Engineer: The target is a Mov34/MPN/PAD-1 family protein from Ilumatobacter.

Target sequence: MIEISRDAYNQIIGEALDEYPLEMCGLLVGPSPDRAPEFHATRNDDASARVYTVNPKDFMRIDMAADERGWEINGVVHSHTHSEPYPSATDVAAAVGPHWHYVIVSLKRQAPEVRSYRIADGEIIEEQIAVL

Starting minibinder: MRRRRRFKQLFRFFFKLFRGQLKEILEEFEKAVKKGDDDSEDVKKAKRKLIELLELFEDYMERFSKRILKFLRR

A model of the two together, with the target as the first chain:
Amino acid sequence: MIEISRDAYNQIIGEALDEYPLEMCGLLVGPSPDRAPEFHATRNDDASARVYTVNPKDFMRIDMAADERGWEINGVVHSHTHSEPYPSATDVAAAVGPHWHYVIVSLKRQAPEVRSYRIADGEIIEEQIAVL
Amino acid sequence: MRRRRRFKQLFRFFFKLFRGQLKEILEEFEKAVKKGDDDSEDVKKAKRKLIELLELFEDYMERFSKRILKFLRR
Repeated sequence: MIEISRDAYNQIIGEALDEYPLEMCGLLVGPSPDRAPEFHATRNDDASARVYTVNPKDFMRIDMAADERGWEINGVVHSHTHSEPYPSATDVAAAVGPHWHYVIVSLKRQAPEVRSYRIADGEIIEEQIAVL
Repeated sequence: MRRRRRFKQLFRFFFKLFRGQLKEILEEFEKAVKKGDDDSEDVKKAKRKLIELLELFEDYMERFSKRILKFLRR
């Protein structure tokens, strides 16, 4: 389970809608592994409706700011503009380890659908999102 | 929970971004050379992108190393 603040959850959806038809991406930041009071949008260097790459300068900035306050990046968020809120083969191949949360916002349907996953050794495990 | 494992994931993520950008720059360079525009703005642009990427990598590795040292010395 990942706990996401109401503000961060709303920002995730808002950024996904603002970037449509391109994929949005960004990072989850929090004081502990499974708490994300903050979402930080990042530039998607791919500028694509099908793939995403977090801008490395944005990644550095967010990582350093989090570390200064004793927080850490604990997840990555991206949107799927025309597919299910489920990790693609590309998403699984790009996963960096089991301890991050992989949050996907799907805009395939009229209402946005948000899901969260753990990805370990190619295995996808859905987890609950608690919005606080 | 081990902070050492979180350093591994952070490094893997950053290195993936670095590798992706390097590949893109090298492809741009190859295209520019293939067109025969060796003095072109395309070649100058690719060089500038490469320098910026290498500087970013050096800066991040220095900061990352300091964080690891701080952890090990605690």

Analyst: All structures and binding changes here are computed predictions, not laboratory measurements.

Engineer: The first round changes the binder's Gln9 to Glu and Leu56 to Val. What happens?

Analyst: The pair is predicted to improve binding and becomes the parent, the design that further substitutions build on. Glu9 keeps glutamine's contacts with the target's Val96, Gly97, His99 and Trp100, and adds a second hydrogen bond to His99. The smaller Val56 still meets target Pro56 and Met60 but leaves Lys57. The added bond may help, though neither substitution is tested alone.

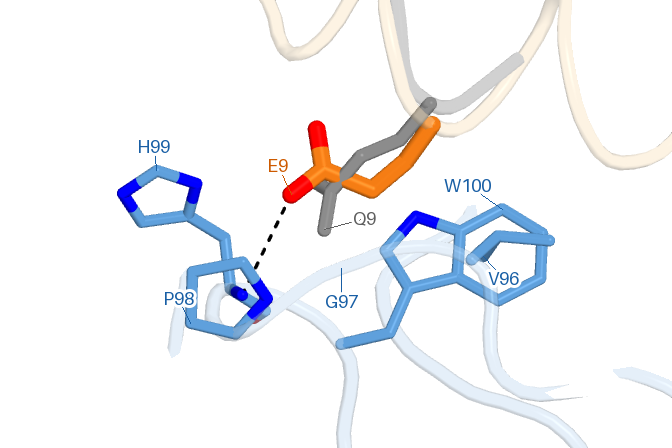
Binder Gln9 to Glu, with the old side chain gray, the new one orange and target Val96 through Trp100 blue. Each close-up shows one of several predicted models, with close polar atoms joined by dashes; a bond that most other predictions lack is treated as absent in the text.

Engineer: What about Leu17 to Phe, in the binder's first helix?

Analyst: Computed binding goes down, so Leu17 stays. Leucine rests against the target's Val54, Pro56 and Phe59, whereas the ring shifts to Tyr52, Thr53 and Val54. The binder's neighboring Lys16 also loses three hydrogen bonds to the target backbone. The new packing apparently does not repay those losses.

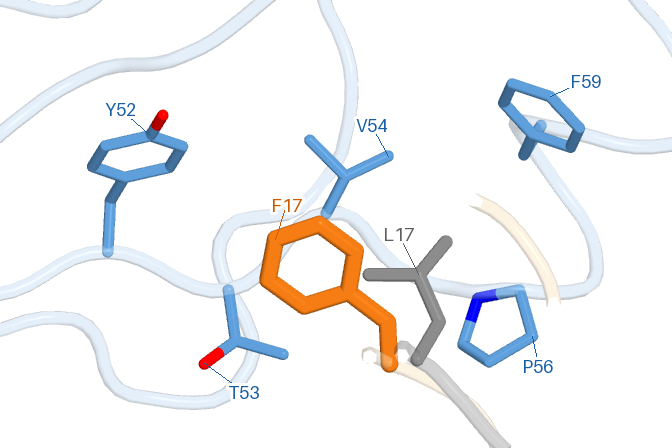
Binder Leu17 to Phe beside target Tyr52, Thr53, Val54, Pro56 and Phe59.

Engineer: And Tyr60 to Leu with Arg67 to Lys, in its second helix?

Analyst: That variant is predicted to bind far more weakly and is dropped. In the parent, Tyr60 lies against target Phe59, Met60 and Met64 and hydrogen-bonds to Asp63, while Arg67 forms salt bridges with Asp63 and Asp67. The variant cannot be placed reliably, so its contacts are unknown. Lysine keeps the charge, making the lost ring a plausible suspect.

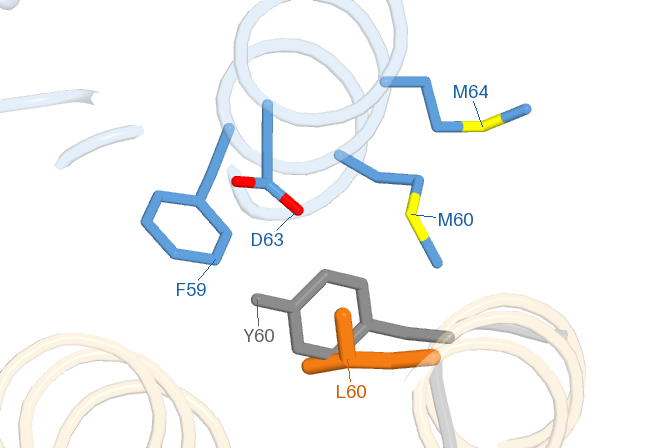
Binder Tyr60 to Leu, with target Phe59, Met60, Asp63 and Met64.

Engineer: How does the binder fare with Leu17 to Lys and Leu53 to Lys?

Analyst: It underperforms badly in silico, and the parent stands. Leu17 covers a nonpolar target patch that includes Pro56, which Leu53 just grazes. No dependable bound arrangement emerges, but burying charges there would probably be costly.

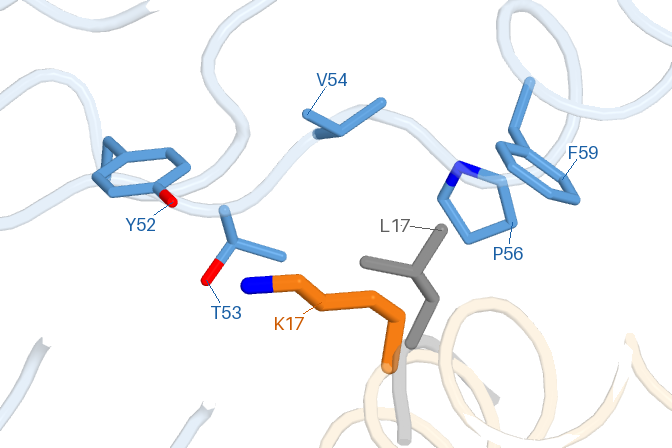
Binder Leu17 to Lys, with target Val54, Pro56 and Phe59.

Engineer: What comes of binder Glu9 to Tyr with Gln21 to Thr?

Analyst: Computed binding is about level, so neither is kept. Tyr9 stays on the same target loop, trading Trp100 for Pro98 and giving up both hydrogen bonds to His99. Thr21 reproduces glutamine's bond to target Asp45 and its contact with Pro56. Elsewhere, binder Glu52 gains a salt bridge to target Lys57, so gains and losses may cancel.

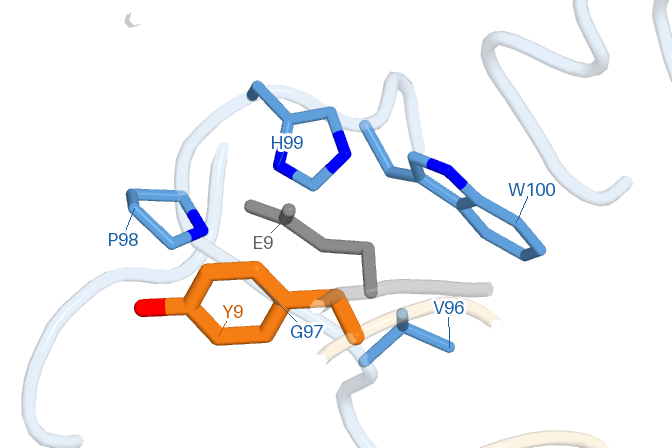
Binder Glu9 to Tyr at the target loop from Val96 to Trp100.

Engineer: Suppose the only substitution is binder Tyr60 to Phe.

Analyst: Predicted binding is essentially unchanged, and the parent keeps tyrosine. Phenylalanine holds on to target Phe59 and Met60 but loses Met64 and the hydrogen bond to Asp63. That suggests the hydroxyl is dispensable as long as the ring remains.

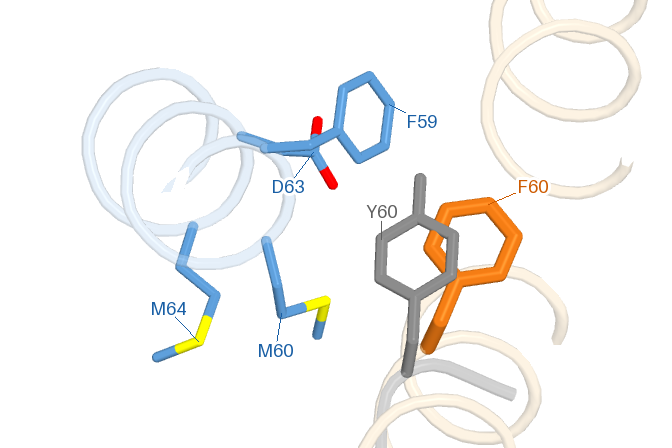
Binder Tyr60 to Phe beside target Phe59, Met60, Asp63 and Met64.

Engineer: What does binder Leu17 to His do?

Analyst: It is predicted to stabilize the complex and is carried forward. Like phenylalanine, histidine leaves target Pro56 and Phe59 to lie along Tyr52, Thr53 and Val54, and binder Lys16 again loses its backbone bonds. Histidine, however, has ring nitrogens and forms a hydrogen bond to the backbone of target Val54. That bond may be what separates the two rings.

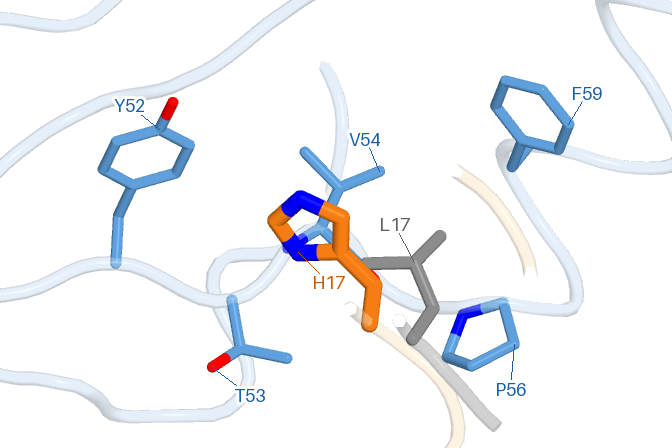
Binder Leu17 to His beside target Tyr52, Thr53, Val54, Pro56 and Phe59.

Engineer: Next come Lys16 to Gln and Glu24 to Leu in the binder.

Analyst: Computed binding goes up, and both join the parent. Lys16 only touches target Ala94, while Gln16 also hydrogen-bonds to its backbone. Glu24 holds a negative charge near target Asp46, whereas neutral Leu24 settles against Asp45 and Asp46. The gain could reflect the added bond, the relief of repulsion, or both.

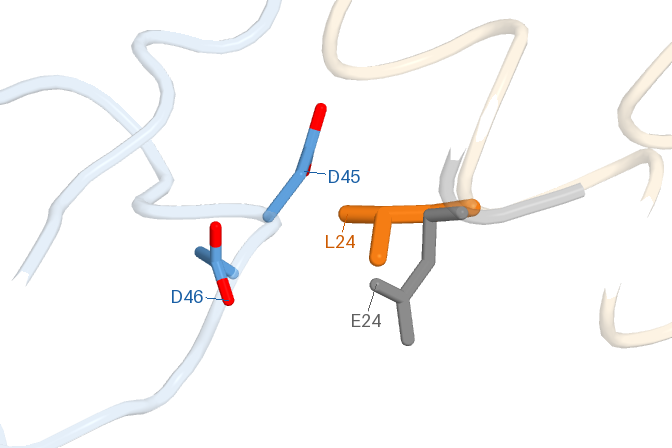
Binder Glu24 to Leu next to target Asp45 and Asp46.

Engineer: How about binder Leu10 to Met with Phe14 to Pro?

Analyst: They are predicted to impair binding severely and are discarded. The binder sits differently on the target. Met10 has no lasting contact, where leucine meets target Asp63 and Ile73, and Pro14 keeps target Phe59 but loses Pro56. Proline lacks the backbone NH that a helix relies on, so it may distort the first helix, though the two effects are not separated.

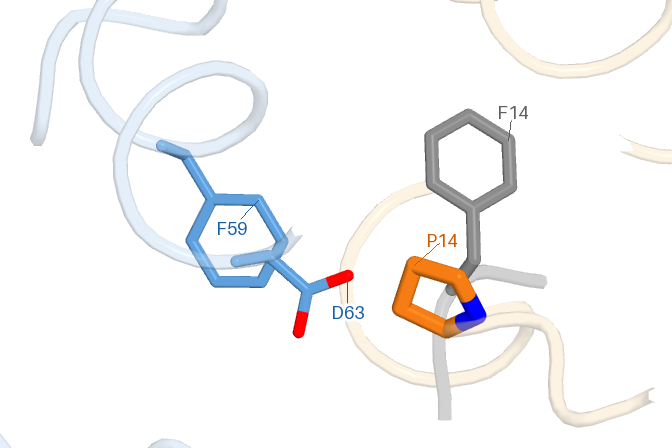
Binder Phe14 to Pro near target Phe59 and Asp63, with the parent overlaid on the variant's pose.

Engineer: And binder Phe14 to Ile with His17 to Asp?

Analyst: Computed binding drops sharply, leaving the parent in place. With no trustworthy pose, I can only reason from the old contacts. Isoleucine may cover target Pro56 and Phe59 less well than a ring does, and aspartate brings a charge to the partly nonpolar surface around Tyr52 and Val54.

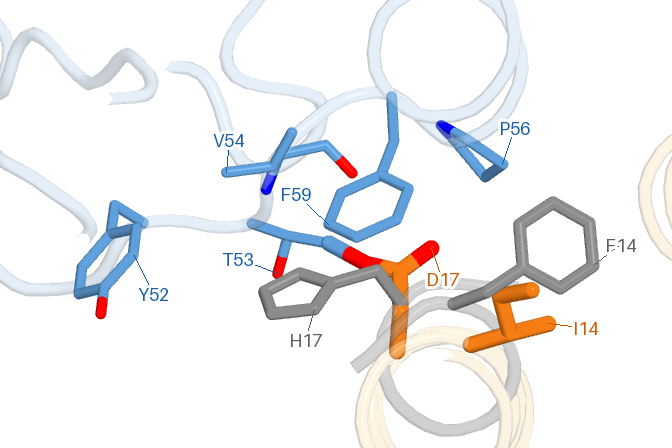
Binder His17 to Asp and Phe14 to Ile, with target Tyr52, Thr53, Val54, Pro56 and Phe59.

Engineer: What follows from binder Arg5 to His and Gln16 to Glu?

Analyst: The variant roughly matches the parent in silico and is not adopted. Arg5 only brushes target Pro33 and His99, while His5 rests against His99, and binder Glu9 gains a hydrogen bond there. Glu16 loses glutamine's hold on target Ala94, perhaps offsetting those additions.

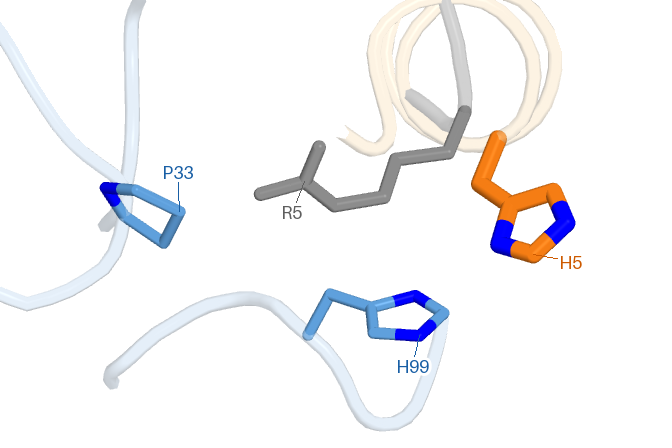
Binder Arg5 to His near target Pro33 and His99.

Engineer: This round takes the binder's Gln16 to Lys and His17 to Phe.

Analyst: Together they are predicted to destabilize the complex greatly, so neither stays. They replace the residues that hydrogen-bond to the target backbone at Ala94 and Val54. Phenylalanine's side chain cannot make such a bond, which fits its earlier result, but this pose is too uncertain to explain the size of the drop.

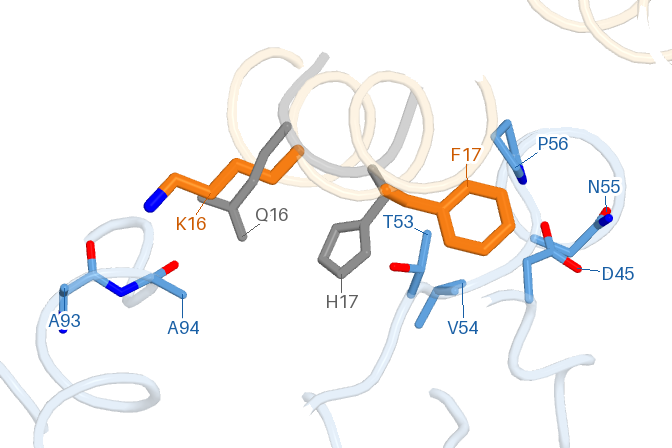
Binder His17 to Phe and Gln16 to Lys, overlaid on the parent's pose near target Thr53, Val54, Ala93 and Ala94.

Engineer: What does binder Tyr60 to Leu do by itself?

Analyst: The binder is predicted to bind much more weakly, and Tyr60 is retained. Leucine reaches only target Met60, losing Phe59, Asp63 and Met64. In an earlier parent, phenylalanine gives up those last two with no clear penalty, so the likely essential feature is an aromatic ring that reaches Phe59.

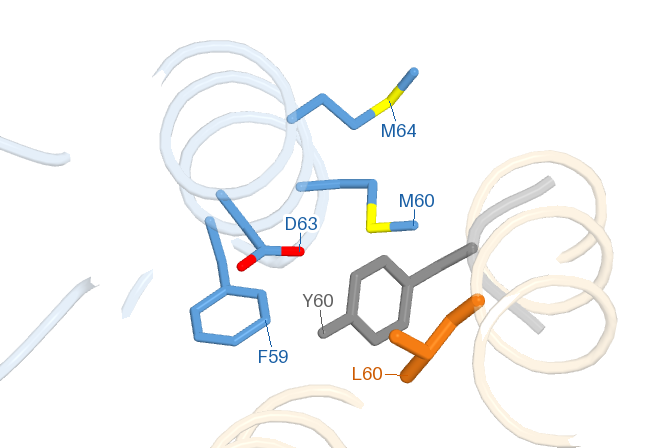
Binder Tyr60 to Leu beside target Phe59, Met60, Asp63 and Met64.

Engineer: And binder Leu53 to Phe together with Tyr60 to Gln?

Analyst: That pair underperforms by a wide margin in silico and is set aside. There is no reliable complex to inspect. Glutamine can hydrogen-bond but has no ring, consistent with the other results at position 60. A bulkier residue at 53, where leucine touches target Pro56, could also contribute.

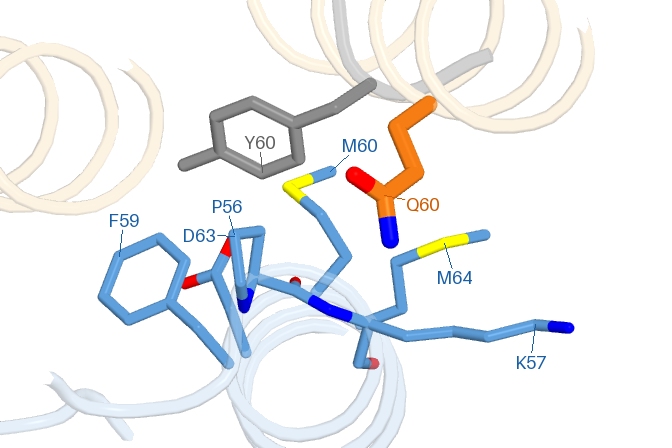
Binder Tyr60 to Gln, with target Pro56, Phe59, Met60, Asp63 and Met64.

Engineer: How does binder Arg67 to Asn turn out?

Analyst: It is predicted to impair binding, so arginine stays. The long, positive side chain pairs with target Asp63 and Asp67, while short, neutral asparagine hardly reaches Asp67. Binder Arg5 picks up salt bridges to both acids, apparently without making up the difference.

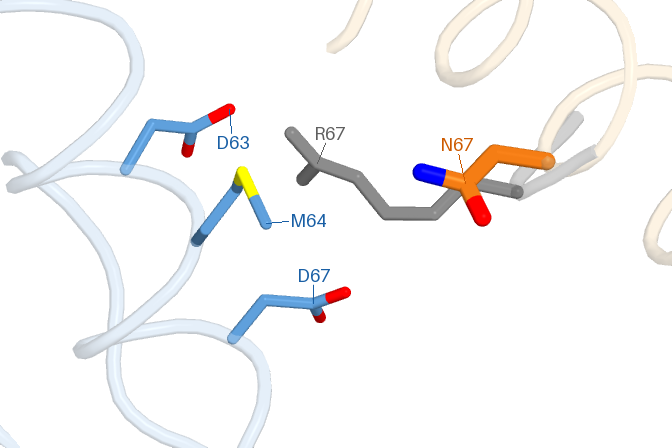
Binder Arg67 to Asn near target Asp63, Met64 and Asp67.

Engineer: What about binder Gln21 to Thr on its own?

Analyst: The variant is predicted to bind more tightly and becomes the parent. Both residues hydrogen-bond to target Asp45 and touch Asp45 and Pro56, so the contacts do not explain the gain. Its earlier neutral showing involves a second substitution and a different parent, either of which might mask a benefit.

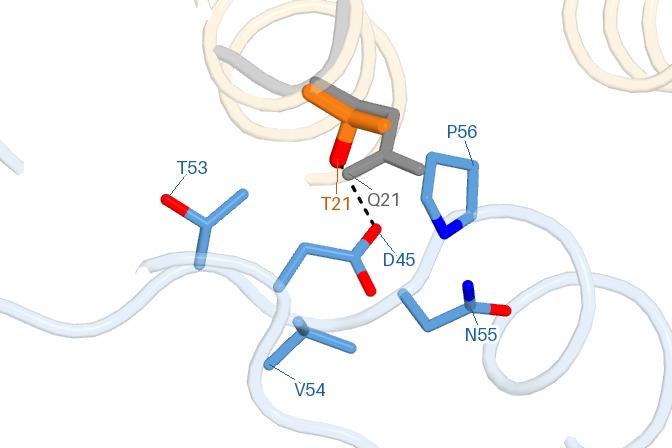
Binder Gln21 to Thr beside target Asp45 and Thr53 through Pro56.

Engineer: What happens with binder Arg2 to Glu and Glu62 to Pro?

Analyst: Computed binding goes down, and the parent is unchanged. Neither original residue has a steady target partner. Glu2 just skims target Pro33, and Pro62 gains no contact, so the interface says little. Proline may disturb the second helix, which carries the binder's Tyr60 and Arg67.

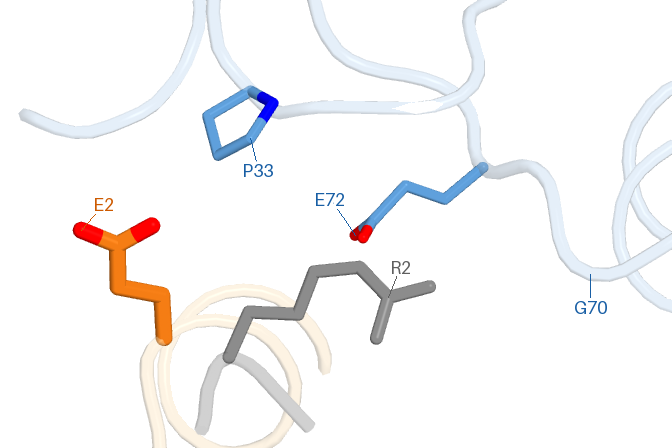
Binder Arg2 to Glu, with target Pro33, Gly70 and Glu72.

Engineer: And binder Lys8 to Leu with Leu10 to Ser?

Analyst: They are predicted to destabilize the complex and are not kept. Position 8 has no steady contact either way. Leu10 fits against target Asp63 and Ile73, but small, polar serine only grazes Phe59, Ile73 and Trp100. Binder Tyr60 also loses target Asp63 and Met64. Looser packing around position 10 is plausible, although that substitution is not isolated.

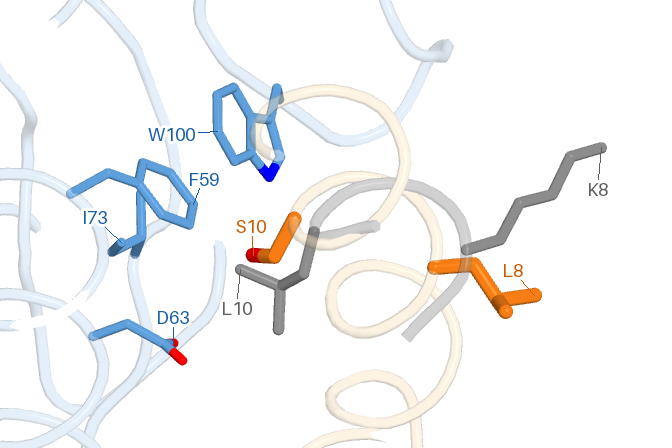
Binder Leu10 to Ser and Lys8 to Leu, with target Phe59, Asp63, Ile73 and Trp100.

Engineer: Which design comes out best overall?

Analyst: The one carrying Gln9 to Glu, Lys16 to Gln, Leu17 to His, Gln21 to Thr, Glu24 to Leu and Leu56 to Val. It far outperforms the starting design in silico, and its interface is predicted with confidence.

Final sequence: MRRRRRFKELFRFFFQHFRGTLKLILEEFEKAVKKGDDDSEDVKKAKRKLIELLEVFEDYMERFSKRILKFLRR

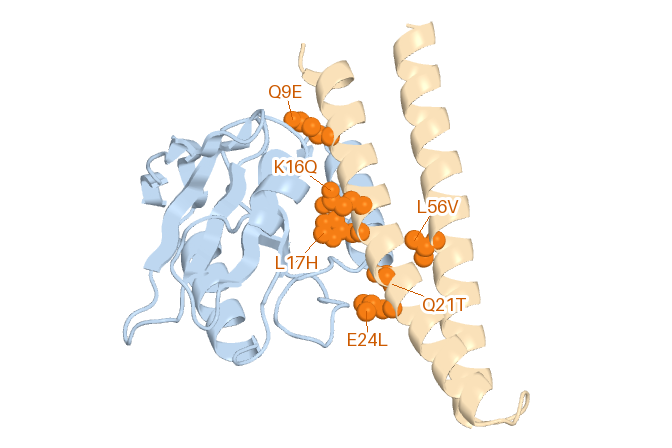
The whole final complex, with the target pale blue, the binder pale orange and side chains that differ from the start as orange spheres.

Engineer: So what does this target want from a binder?

Analyst: The predictions favor a nonpolar core over the target's Val54, Pro56, Phe59 and Met60. The clearest preference is an aromatic ring at binder position 60, either Tyr or Phe. The binder's Leu10, Phe13, Phe14, Leu53 and Val56 complete that face, though Phe13 is never varied and the others change only in pairs.

Around the core, they favor matched polar groups: His17 bonding to the backbone of target Val54, Thr21 at target Asp45, and Arg67 bridging target Asp63 and Asp67. Paired substitutions also support Glu9 at target His99, Gln16 at target Ala94, and an uncharged residue at 24 beside target Asp46.

They disfavor losing the binder's ring at 60, putting Phe at 17, or replacing Arg67 with a short, neutral side chain. On the less certain evidence of pairs, they also disfavor charges at 17 or 53, a small polar residue at 10, and proline within either helix.